# Nanobody variants against a (+)-neomenthol dehydrogenase-like protein

Target sequence: MEEAICRPTSKRIAVVTGANKGIGLEIVKQLASNGVMVLLTARDVKRGTEAVEKLKESGFSDVVFHQLDVADTSSIASLADFIKTQFGKLDILVNNAAILGIIVDLQHLDSSTKESMEQSGA

Starting nanobody (VHH): EVQLVESGGGLVQPGGSLTLSCAASGFTISKYNMAWYRQAPGKKRELVAYIGSDGNTYYMKSVKGRFTISRDNAKNSVYLQMNSLRAEDTAVYYCAADNEEKIGAYWGQGTLVTVSS

Computed backbone of the complex, before any changes:
């Protein structure tokens, strides 16, 4: 009975940071190919939006863009609010944007279920 | 001059183990995200494993739990420990490096892994 009340989504929800190019973009492709709904995040809105558009042209439909600057706490909070509002959970987090060795604490993005990608293990 | 040189490939039986190494020269890997890709004959090249400059890892679904990526910044090297190998793991394995500042990735020339009885 309880499952009839929830807006069911069988898809796992993932965030990939720094994902508009390179290895991060490839991770997005793999997650989306495996039935995961992926938030492709990047600091640059234009490059991030273009990356999502190209992915959709290539047949990856479960990808959306959200701006994220991992060094900006208000940017992180904005993403966390978006995830809570739109999905209510976060299952996978890949922090690909740690260029300066800065460890980003994204633990507040975990709202219901946690699947370790070792983001905050430091 | 930038180079990534893979080594450690070879012939191994199913269920066996192999360690791949990737030695970088001409740049310091400490600020780079590193990855292993593979390409089997007639197939697209695919990301196998990733390790960020912060130590964060990701594995493709079919290798998670069997493969372990690691980095040693002091030796300027990245490794892929491959356990419980299967025939479908047969491929040329490539080391790659990138970061947010660099346009395009650095690539190695590859090392062949053959899993066969």
């Amino acid at each position: 009975m309880e499952e009839a009340i929830c807006r069911p989504t069988s898809k796992r929800i993932a965030v990939v940071t720094g994902a508009n190019k390179g290895i991060g973009l490839e991770i997005v492709k793999q997650l989306a190919s495996n039935g995961v709904m992926v938030l492709l995040t990047a600091r640059d809105v234009k490059r991030g939006t273009e990356a999502v558009e190209k992915l959709k042209e290539s047949g990856f439909s479960d990808v959306v863009f959200h701006q994220l600057d991992v060094a900006d706490t208000s940017s992180i909070a904005s993403l966390a609010d978006f995830i809570k509002t739109q999905f209510g959970k976060l299952d996978i987090l890949v922090n690909n944007a740690a260029i300066l060795g800065i460890i980003v604490d994204l633990q507040h993005l975990d709202s219901s279920t946690k699947e370790s990608m070792e983001q905050s293990g430091a | 001059e930038v180079q990534l040189v893979e080594s450690g490939g070879g012939l191994v039986q199913p269920g066996g183990s192999l360690t791949l190494s990737c030695a970088a020269s001409g740049f310091t890997i400490s600020k780079y995200n590193m990855a292993w890709y593979r390409q089997a004959p007639g197939k697209k090249r695919e990301l196998v494993a990733y390790i960020g400059s912060d130590g964060n890892t990701y594995y493709m679904k079919s290798v998670k739990g069997r493969f372990t990526i690691s980095r040693d910044n002091a030796k300027n090297s990245v490794y892929l420990q491959m356990n419980s190998l299967r025939a479908e793991d047969t491929a040329v394995y490539y080391c790659a490096a990138d970061n947010e500042e660099k346009i395009g990735a650095y690539w190695g020339q590859g090392t062949l892994v053959t899993v066969s009885s």

The target is a (+)-neomenthol dehydrogenase-like protein from flowering plants (Mesangiospermae), and the sequence may cover just one domain. Its site includes a helical face (Ile23, Glu26, Ile27, Gln30, Leu31), a strand (Ile92 to Val94) and loops around Lys21, Arg43 and Asn96.

In the starting binder, Ala35, Leu47, Tyr50 and Tyr58 lie against that helical face. Binder Asn33 hydrogen-bonds to target Asn96, and binder Asp98 to the backbone of target Ile23. Residues are numbered sequentially along each chain, without an antibody scheme.

All structures here are models, and the binding outcomes are predicted from them rather than measured. Each variant is compared with its parent, the best design up to that point.

## I103E

Binder Ile103, in CDR3, has no stable contact with the target. What happens when it becomes glutamate?

Result: Computed binding goes up, and I103E is carried forward. Glu103 forms a salt bridge with target Arg47. Binder Glu101 also gains one with target Arg43, and binder Leu47 meets target Ile23. An acid plausibly suits this basic patch, though removing an unused hydrophobic side chain could matter too.

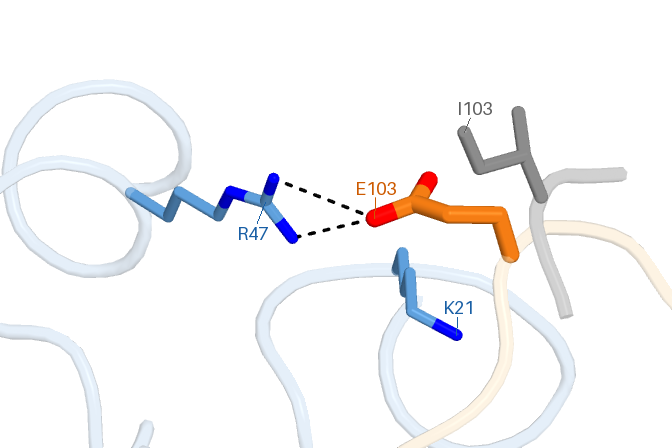
I103E beside target Lys21 and Arg47, with the old side chain in gray, the new one in orange and target residues in blue. Throughout, dashed lines are the polar contacts of just the one model drawn; the text counts only contacts that most of the models share.

## A35F

Binder Ala35, in CDR1, rests against target Ile23. How does phenylalanine fare here?

Result: Computed binding goes down sharply, so Ala35 stays. The variant cannot be placed on the target with confidence. Although both side chains are hydrophobic, the likely explanation is that a space suited to a methyl group cannot hold an aromatic ring.

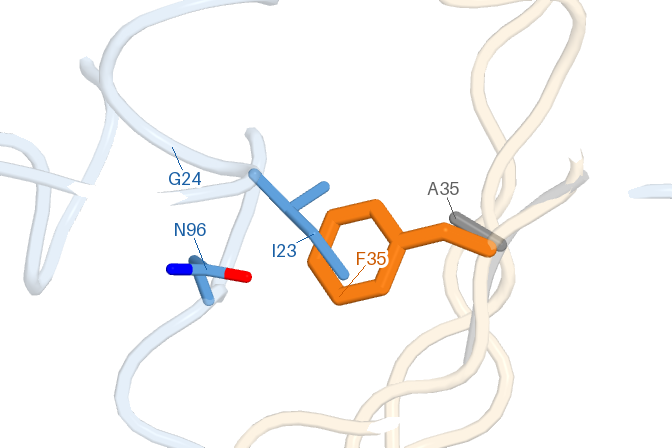
A35F laid onto the parent's pose, with target Ile23, Gly24 and Asn96.

## K102V

What follows from replacing the binder's CDR3 Lys102 with valine?

Result: Computed binding rises, making this variant the parent. Both residues hydrogen-bond to target Lys21 through their backbone, while binder Leu47 and Asp54 lose touch with target Ile23 and Ile103, respectively. These contacts do not explain the gain. One possibility is that removing a positive charge eases repulsion near target Lys21.

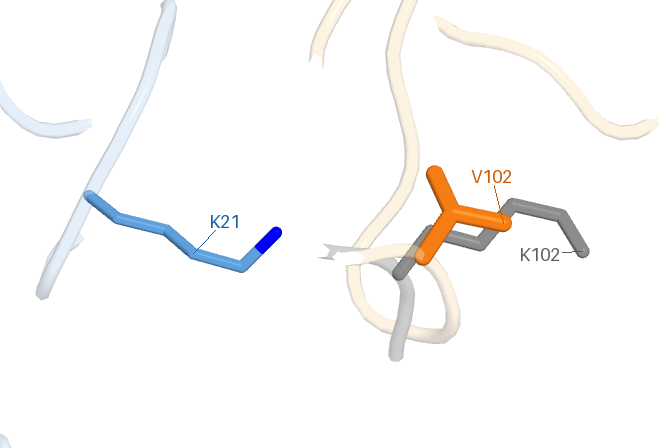
K102V next to target Lys21.

## K31T

Does changing the binder's CDR1 Lys31 to threonine make a difference?

Result: Computed binding is essentially unchanged, and the parent keeps Lys31. Neither side chain has a lasting contact with the target, which probably explains the tolerance. A hydrogen bond from binder Asp54 to target Asn95 disappears at no evident cost.

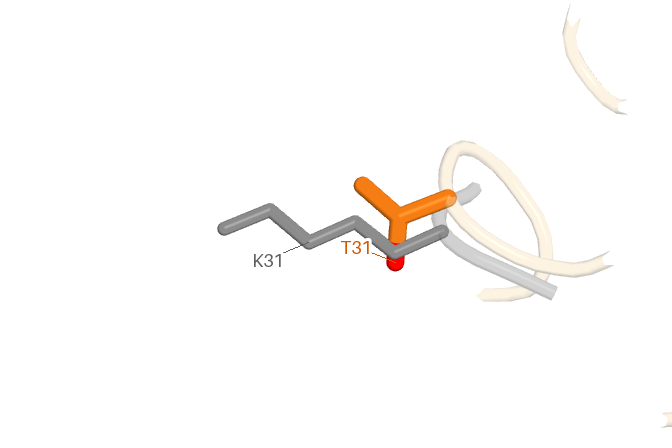
K31T, with no target residue close enough to be drawn.

## N56I

Binder Asn56, in CDR2, faces the target strand. What does isoleucine do in its place?

Result: The mutation sends computed binding far down and is dropped. Asn56 hydrogen-bonds to the backbone of target Leu93 and Asn95, whereas Ile56 only grazes target Ile103. Binder Asp54 also trades its hydrogen bond to target Asn95 for contact with target Ile103. Isoleucine seems to give up polar bonds without supplying enough packing in return.

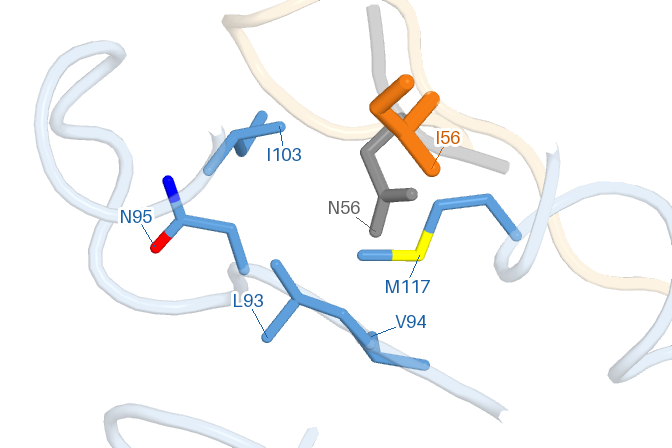
N56I among target Leu93, Val94, Asn95, Ile103 and Met117.

## Y58L

How does the binder respond when CDR2 Tyr58 becomes leucine?

Result: There is a large fall in computed binding, and Tyr58 is retained. Tyrosine lies across target Ile27, Gln30 and Leu31 and hydrogen-bonds to Gln30. With leucine, the model finds no reliable binding arrangement. Hydrophobic character alone apparently cannot replace tyrosine's reach, flat ring and hydroxyl.

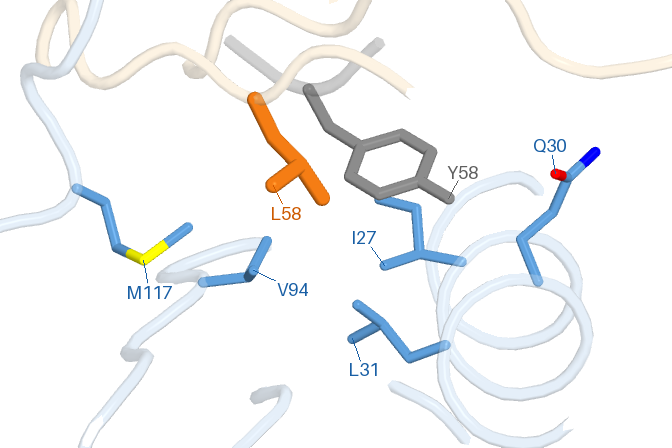
Y58L with target Ile27, Gln30, Leu31, Val94 and Met117.

## A105T

Binder Ala105, in CDR3, makes no consistent target contact. What is the effect of threonine?

Result: Computed binding goes up, and A105T joins the parent. Thr105 brushes target Gly22. Elsewhere, binder Leu47 gains contact with target Gln30 and binder Asp54 with target Ile103, while binder Tyr50 and Asp54 lose hydrogen bonds to target Asn95. The direct contact is so light that the gain may reflect a resettling of the wider interface.

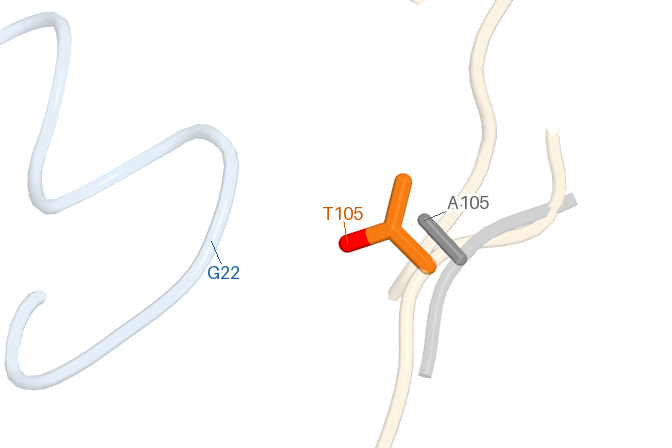
A105T near target Gly22.

## T105V

Valine resembles threonine in shape but has a methyl in place of the hydroxyl. How does it compare at binder position 105?

Result: Computed binding holds level, so Thr105 remains. Val105 sits more fully against target Gly22, and other contacts come and go: target Glu26, for example, gains binder Tyr37 and loses binder Leu47. The tie suggests that a small branched side chain serves here with or without a hydroxyl.

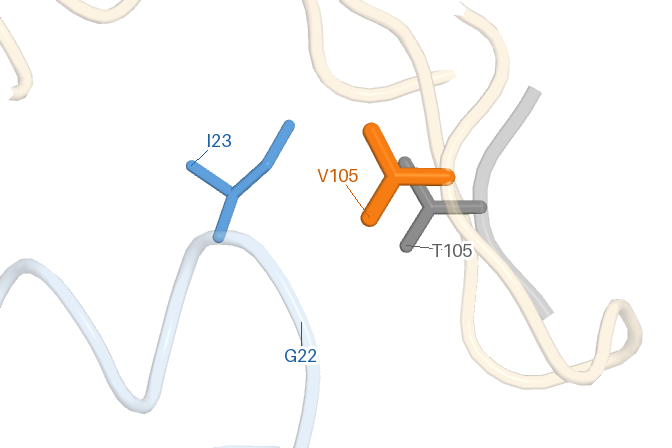
T105V beside target Gly22 and Ile23.

## Y58N

What happens if binder Tyr58 is replaced by asparagine, another residue able to hydrogen-bond?

Result: Computed binding drops steeply, and the variant is set aside. Tyrosine's packing along the target helix and its bond to target Gln30 give way to faint contacts with target Leu31 and Val94. Asparagine is probably too short and too polar to cover this surface.

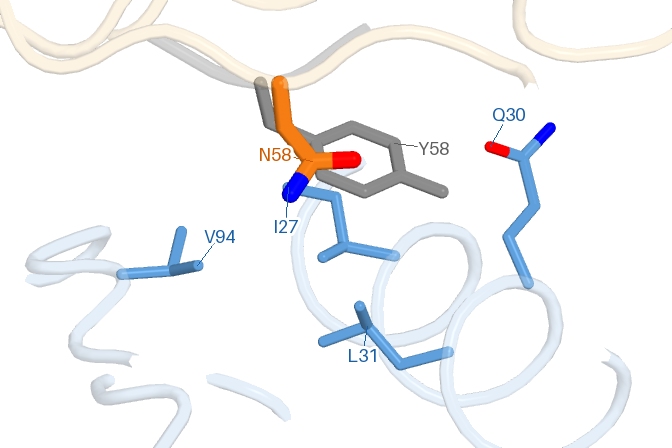
Y58N with target Ile27, Gln30, Leu31 and Val94.

## E103A

What comes of trimming the binder's CDR3 Glu103 to alanine?

Result: Computed binding stays about the same, and the parent keeps Glu103. The salt bridge to target Arg47 is lost, leaving Ala103 just within reach of target Lys21. The bridge therefore looks dispensable in this parent. The earlier gain from I103E may owe more to removing isoleucine than to adding charge.

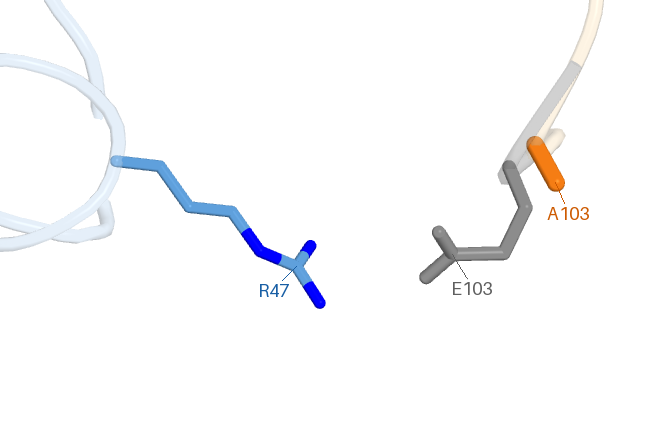
E103A alongside target Arg47.

## Y58T

Threonine offers both a hydroxyl and a methyl group. How does it perform in place of binder Tyr58?

Result: Computed binding goes far down, leaving the parent as it is. Thr58 only skims target Ile27 and Val94, without tyrosine's broad helix contact or its bond to target Gln30. Together with leucine and asparagine, this points to a need for a large aromatic side chain, although no variant separates the ring's role from the hydroxyl's.

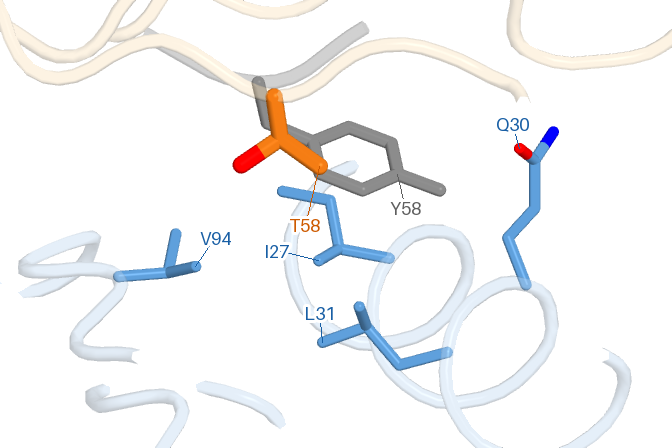
Y58T facing target Ile27, Gln30, Leu31 and Val94.

## N33Q

Glutamine extends the binder's CDR1 Asn33 by one carbon. Does that matter?

Result: No clear change in computed binding follows, and Asn33 stays. Asparagine hydrogen-bonds to both the backbone and side chain of target Asn96, whereas Gln33 leans on target Ile23. Among other changes, binder Tyr50 loses its bond to target Asn96 and binder Tyr58 reaches target Ser120. New packing may offset the lost bonds.

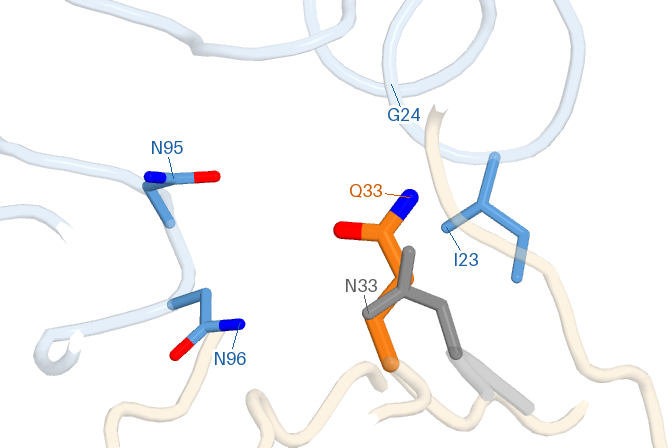
N33Q among target Ile23, Gly24, Asn95 and Asn96.

## S53N

How does the binder fare with asparagine instead of CDR2 Ser53?

Result: The variant roughly matches its parent in computed binding and is not adopted. Serine's glancing contact with target Ala98 becomes a fuller one with asparagine. Extra contact with this small loop residue seems to add little.

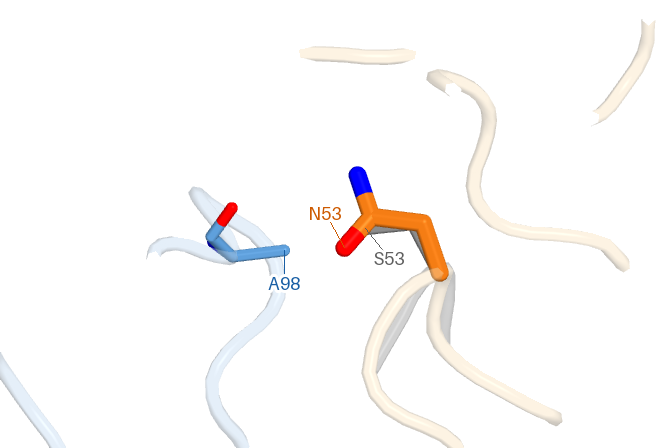
S53N next to target Ala98.

## N56W

What does a tryptophan do at the binder's CDR2 position 56?

Result: Computed binding goes up, and N56W is carried forward. In this parent, Asn56 has only light contacts with target Leu93, Val94 and Asn95. Trp56 settles against target Ile92 and Val94. Binder Glu100 also gains a backbone-to-backbone hydrogen bond with target Ala97, and binder Glu101 meets target Ile99, while binder Tyr37 leaves target Ile23.

The broad indole ring probably reaches hydrophobic strand residues that isoleucine does not. The parents differ, however: N56I removed hydrogen bonds that are already absent here.

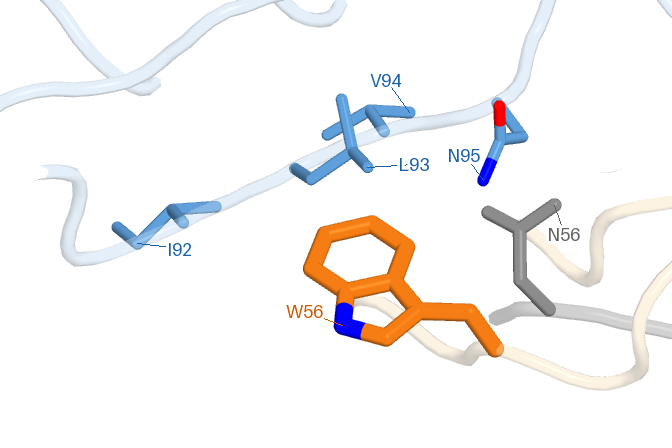
N56W beside target Ile92, Leu93, Val94 and Asn95.

## D54I

Binder Asp54, also in CDR2, lies near a target loop. What happens when it becomes isoleucine?

Result: Computed binding falls a long way, so Asp54 is kept. Light contacts with target Asn95 and Ile103 become light contacts with target Asn95, Ala98 and Leu100, and the binder shifts position. Its Trp56 gains contacts, but its Glu100 and Glu101 lose their hold on target Ala97 and Ile99, respectively. Aspartate may help maintain an orientation that lets CDR2 and CDR3 engage together.

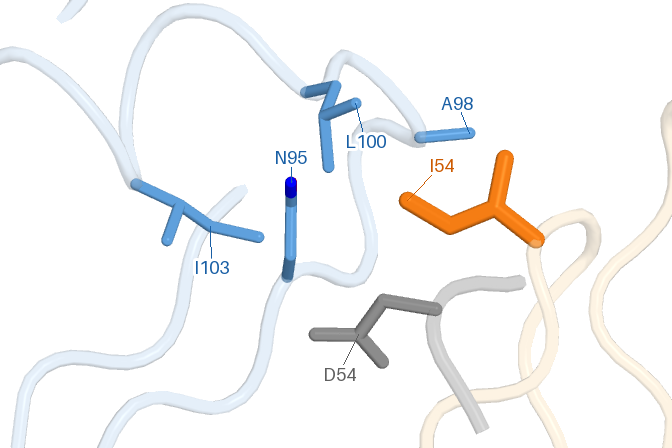
D54I with target Asn95, Ala98, Leu100 and Ile103.

## N33I

What is the effect of isoleucine in place of the binder's CDR1 Asn33?

Result: Computed binding goes down heavily, and the mutation is discarded. Asn33 bonds to target Asn96, but the isoleucine variant yields no dependable placement. Because glutamine loses the same bonds without penalty, their loss is unlikely to be the whole cause. A nonpolar side chain that branches close to the backbone may fit poorly beside this polar loop.

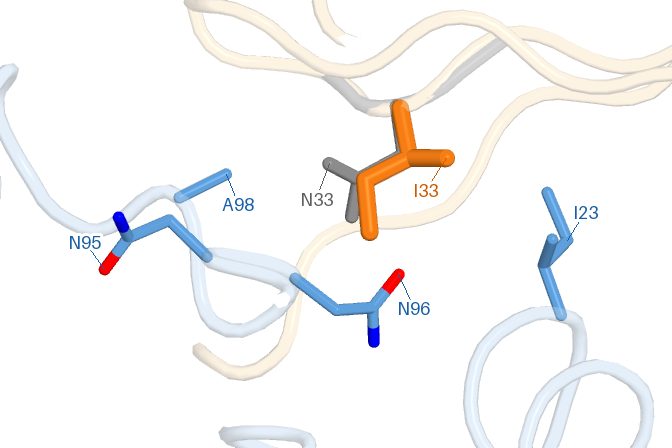
N33I laid onto the parent's pose, with target Ile23, Asn95, Asn96 and Ala98.

## E100F

How does phenylalanine compare with the binder's CDR3 Glu100?

Result: Computed binding is much lower, and Glu100 remains. Glutamate fits among target Gly18, Arg43, Ala97 and Ile99, hydrogen-bonding to the backbones of Arg43 and Ala97. Phe100 keeps only the packing against Arg43 and Ala97. The binder also loses Glu101's salt bridge to target Arg43, Asn99's bond to target Lys21 and Tyr58's contact with target Ile27. The ring cannot replace glutamate's side-chain hydrogen bonding, and its bulk probably disturbs the surrounding loop.

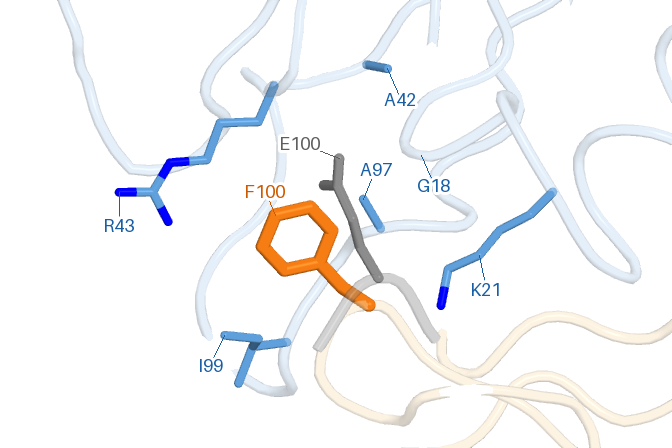
E100F among target Gly18, Lys21, Ala42, Arg43, Ala97 and Ile99.

## N56W/K102V/I103E/A105T

The best design in the series carries these four mutations, and its sequence is: EVQLVESGGGLVQPGGSLTLSCAASGFTISKYNMAWYRQAPGKKRELVAYIGSDGWTYYMKSVKGRFTISRDNAKNSVYLQMNSLRAEDTAVYYCAADNEEVEGTYWGQGTLVTVSS

Its computed binding is far above that of the starting nanobody, and its interface is predicted with confidence.

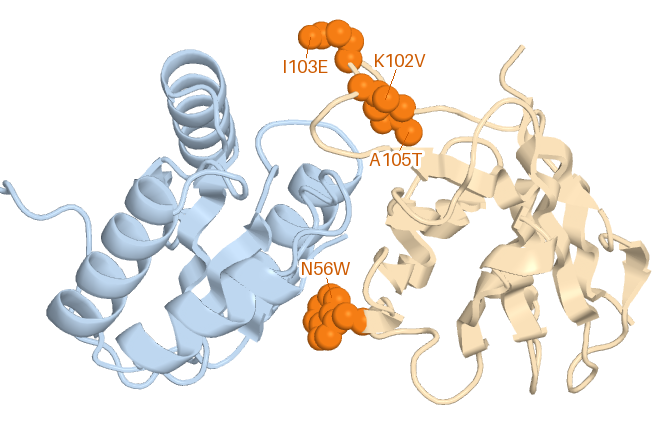
The whole final complex, with the target in pale blue, the binder in pale orange and the side chains that differ from the start as orange spheres.

## What this target wants from a binder

Along the target helix and strand, the predictions favor aromatic residues in binder CDR2: Tyr58 against target Ile27 and Gln30, and Trp56 against target Ile92 and Val94. Binder position 35 appears to need a small side chain beside target Ile23. Binder Tyr37, Leu47, Tyr50, Asp98 and Asn99 also carry the modelled interface, though no variant tests them.

At the target loops, the predictions favor polar partners: asparagine or glutamine at binder position 33, aspartate at 54 and glutamate at 100, with binder Glu101 paired to target Arg43. Further along CDR3, valine is preferred to lysine at 102, glutamate or alanine serves at 103, and threonine or valine at 105. Binder positions 31 and 53 tolerate the mutations tried.

The changes to avoid, according to the predictions, are a bulky ring at binder position 35 or 100, a smaller nonaromatic residue at 58, and isoleucine at 33, 54 or 56. Added hydrophobic bulk seems to raise computed binding where it reaches a matching surface and leaves the neighbouring polar contacts intact.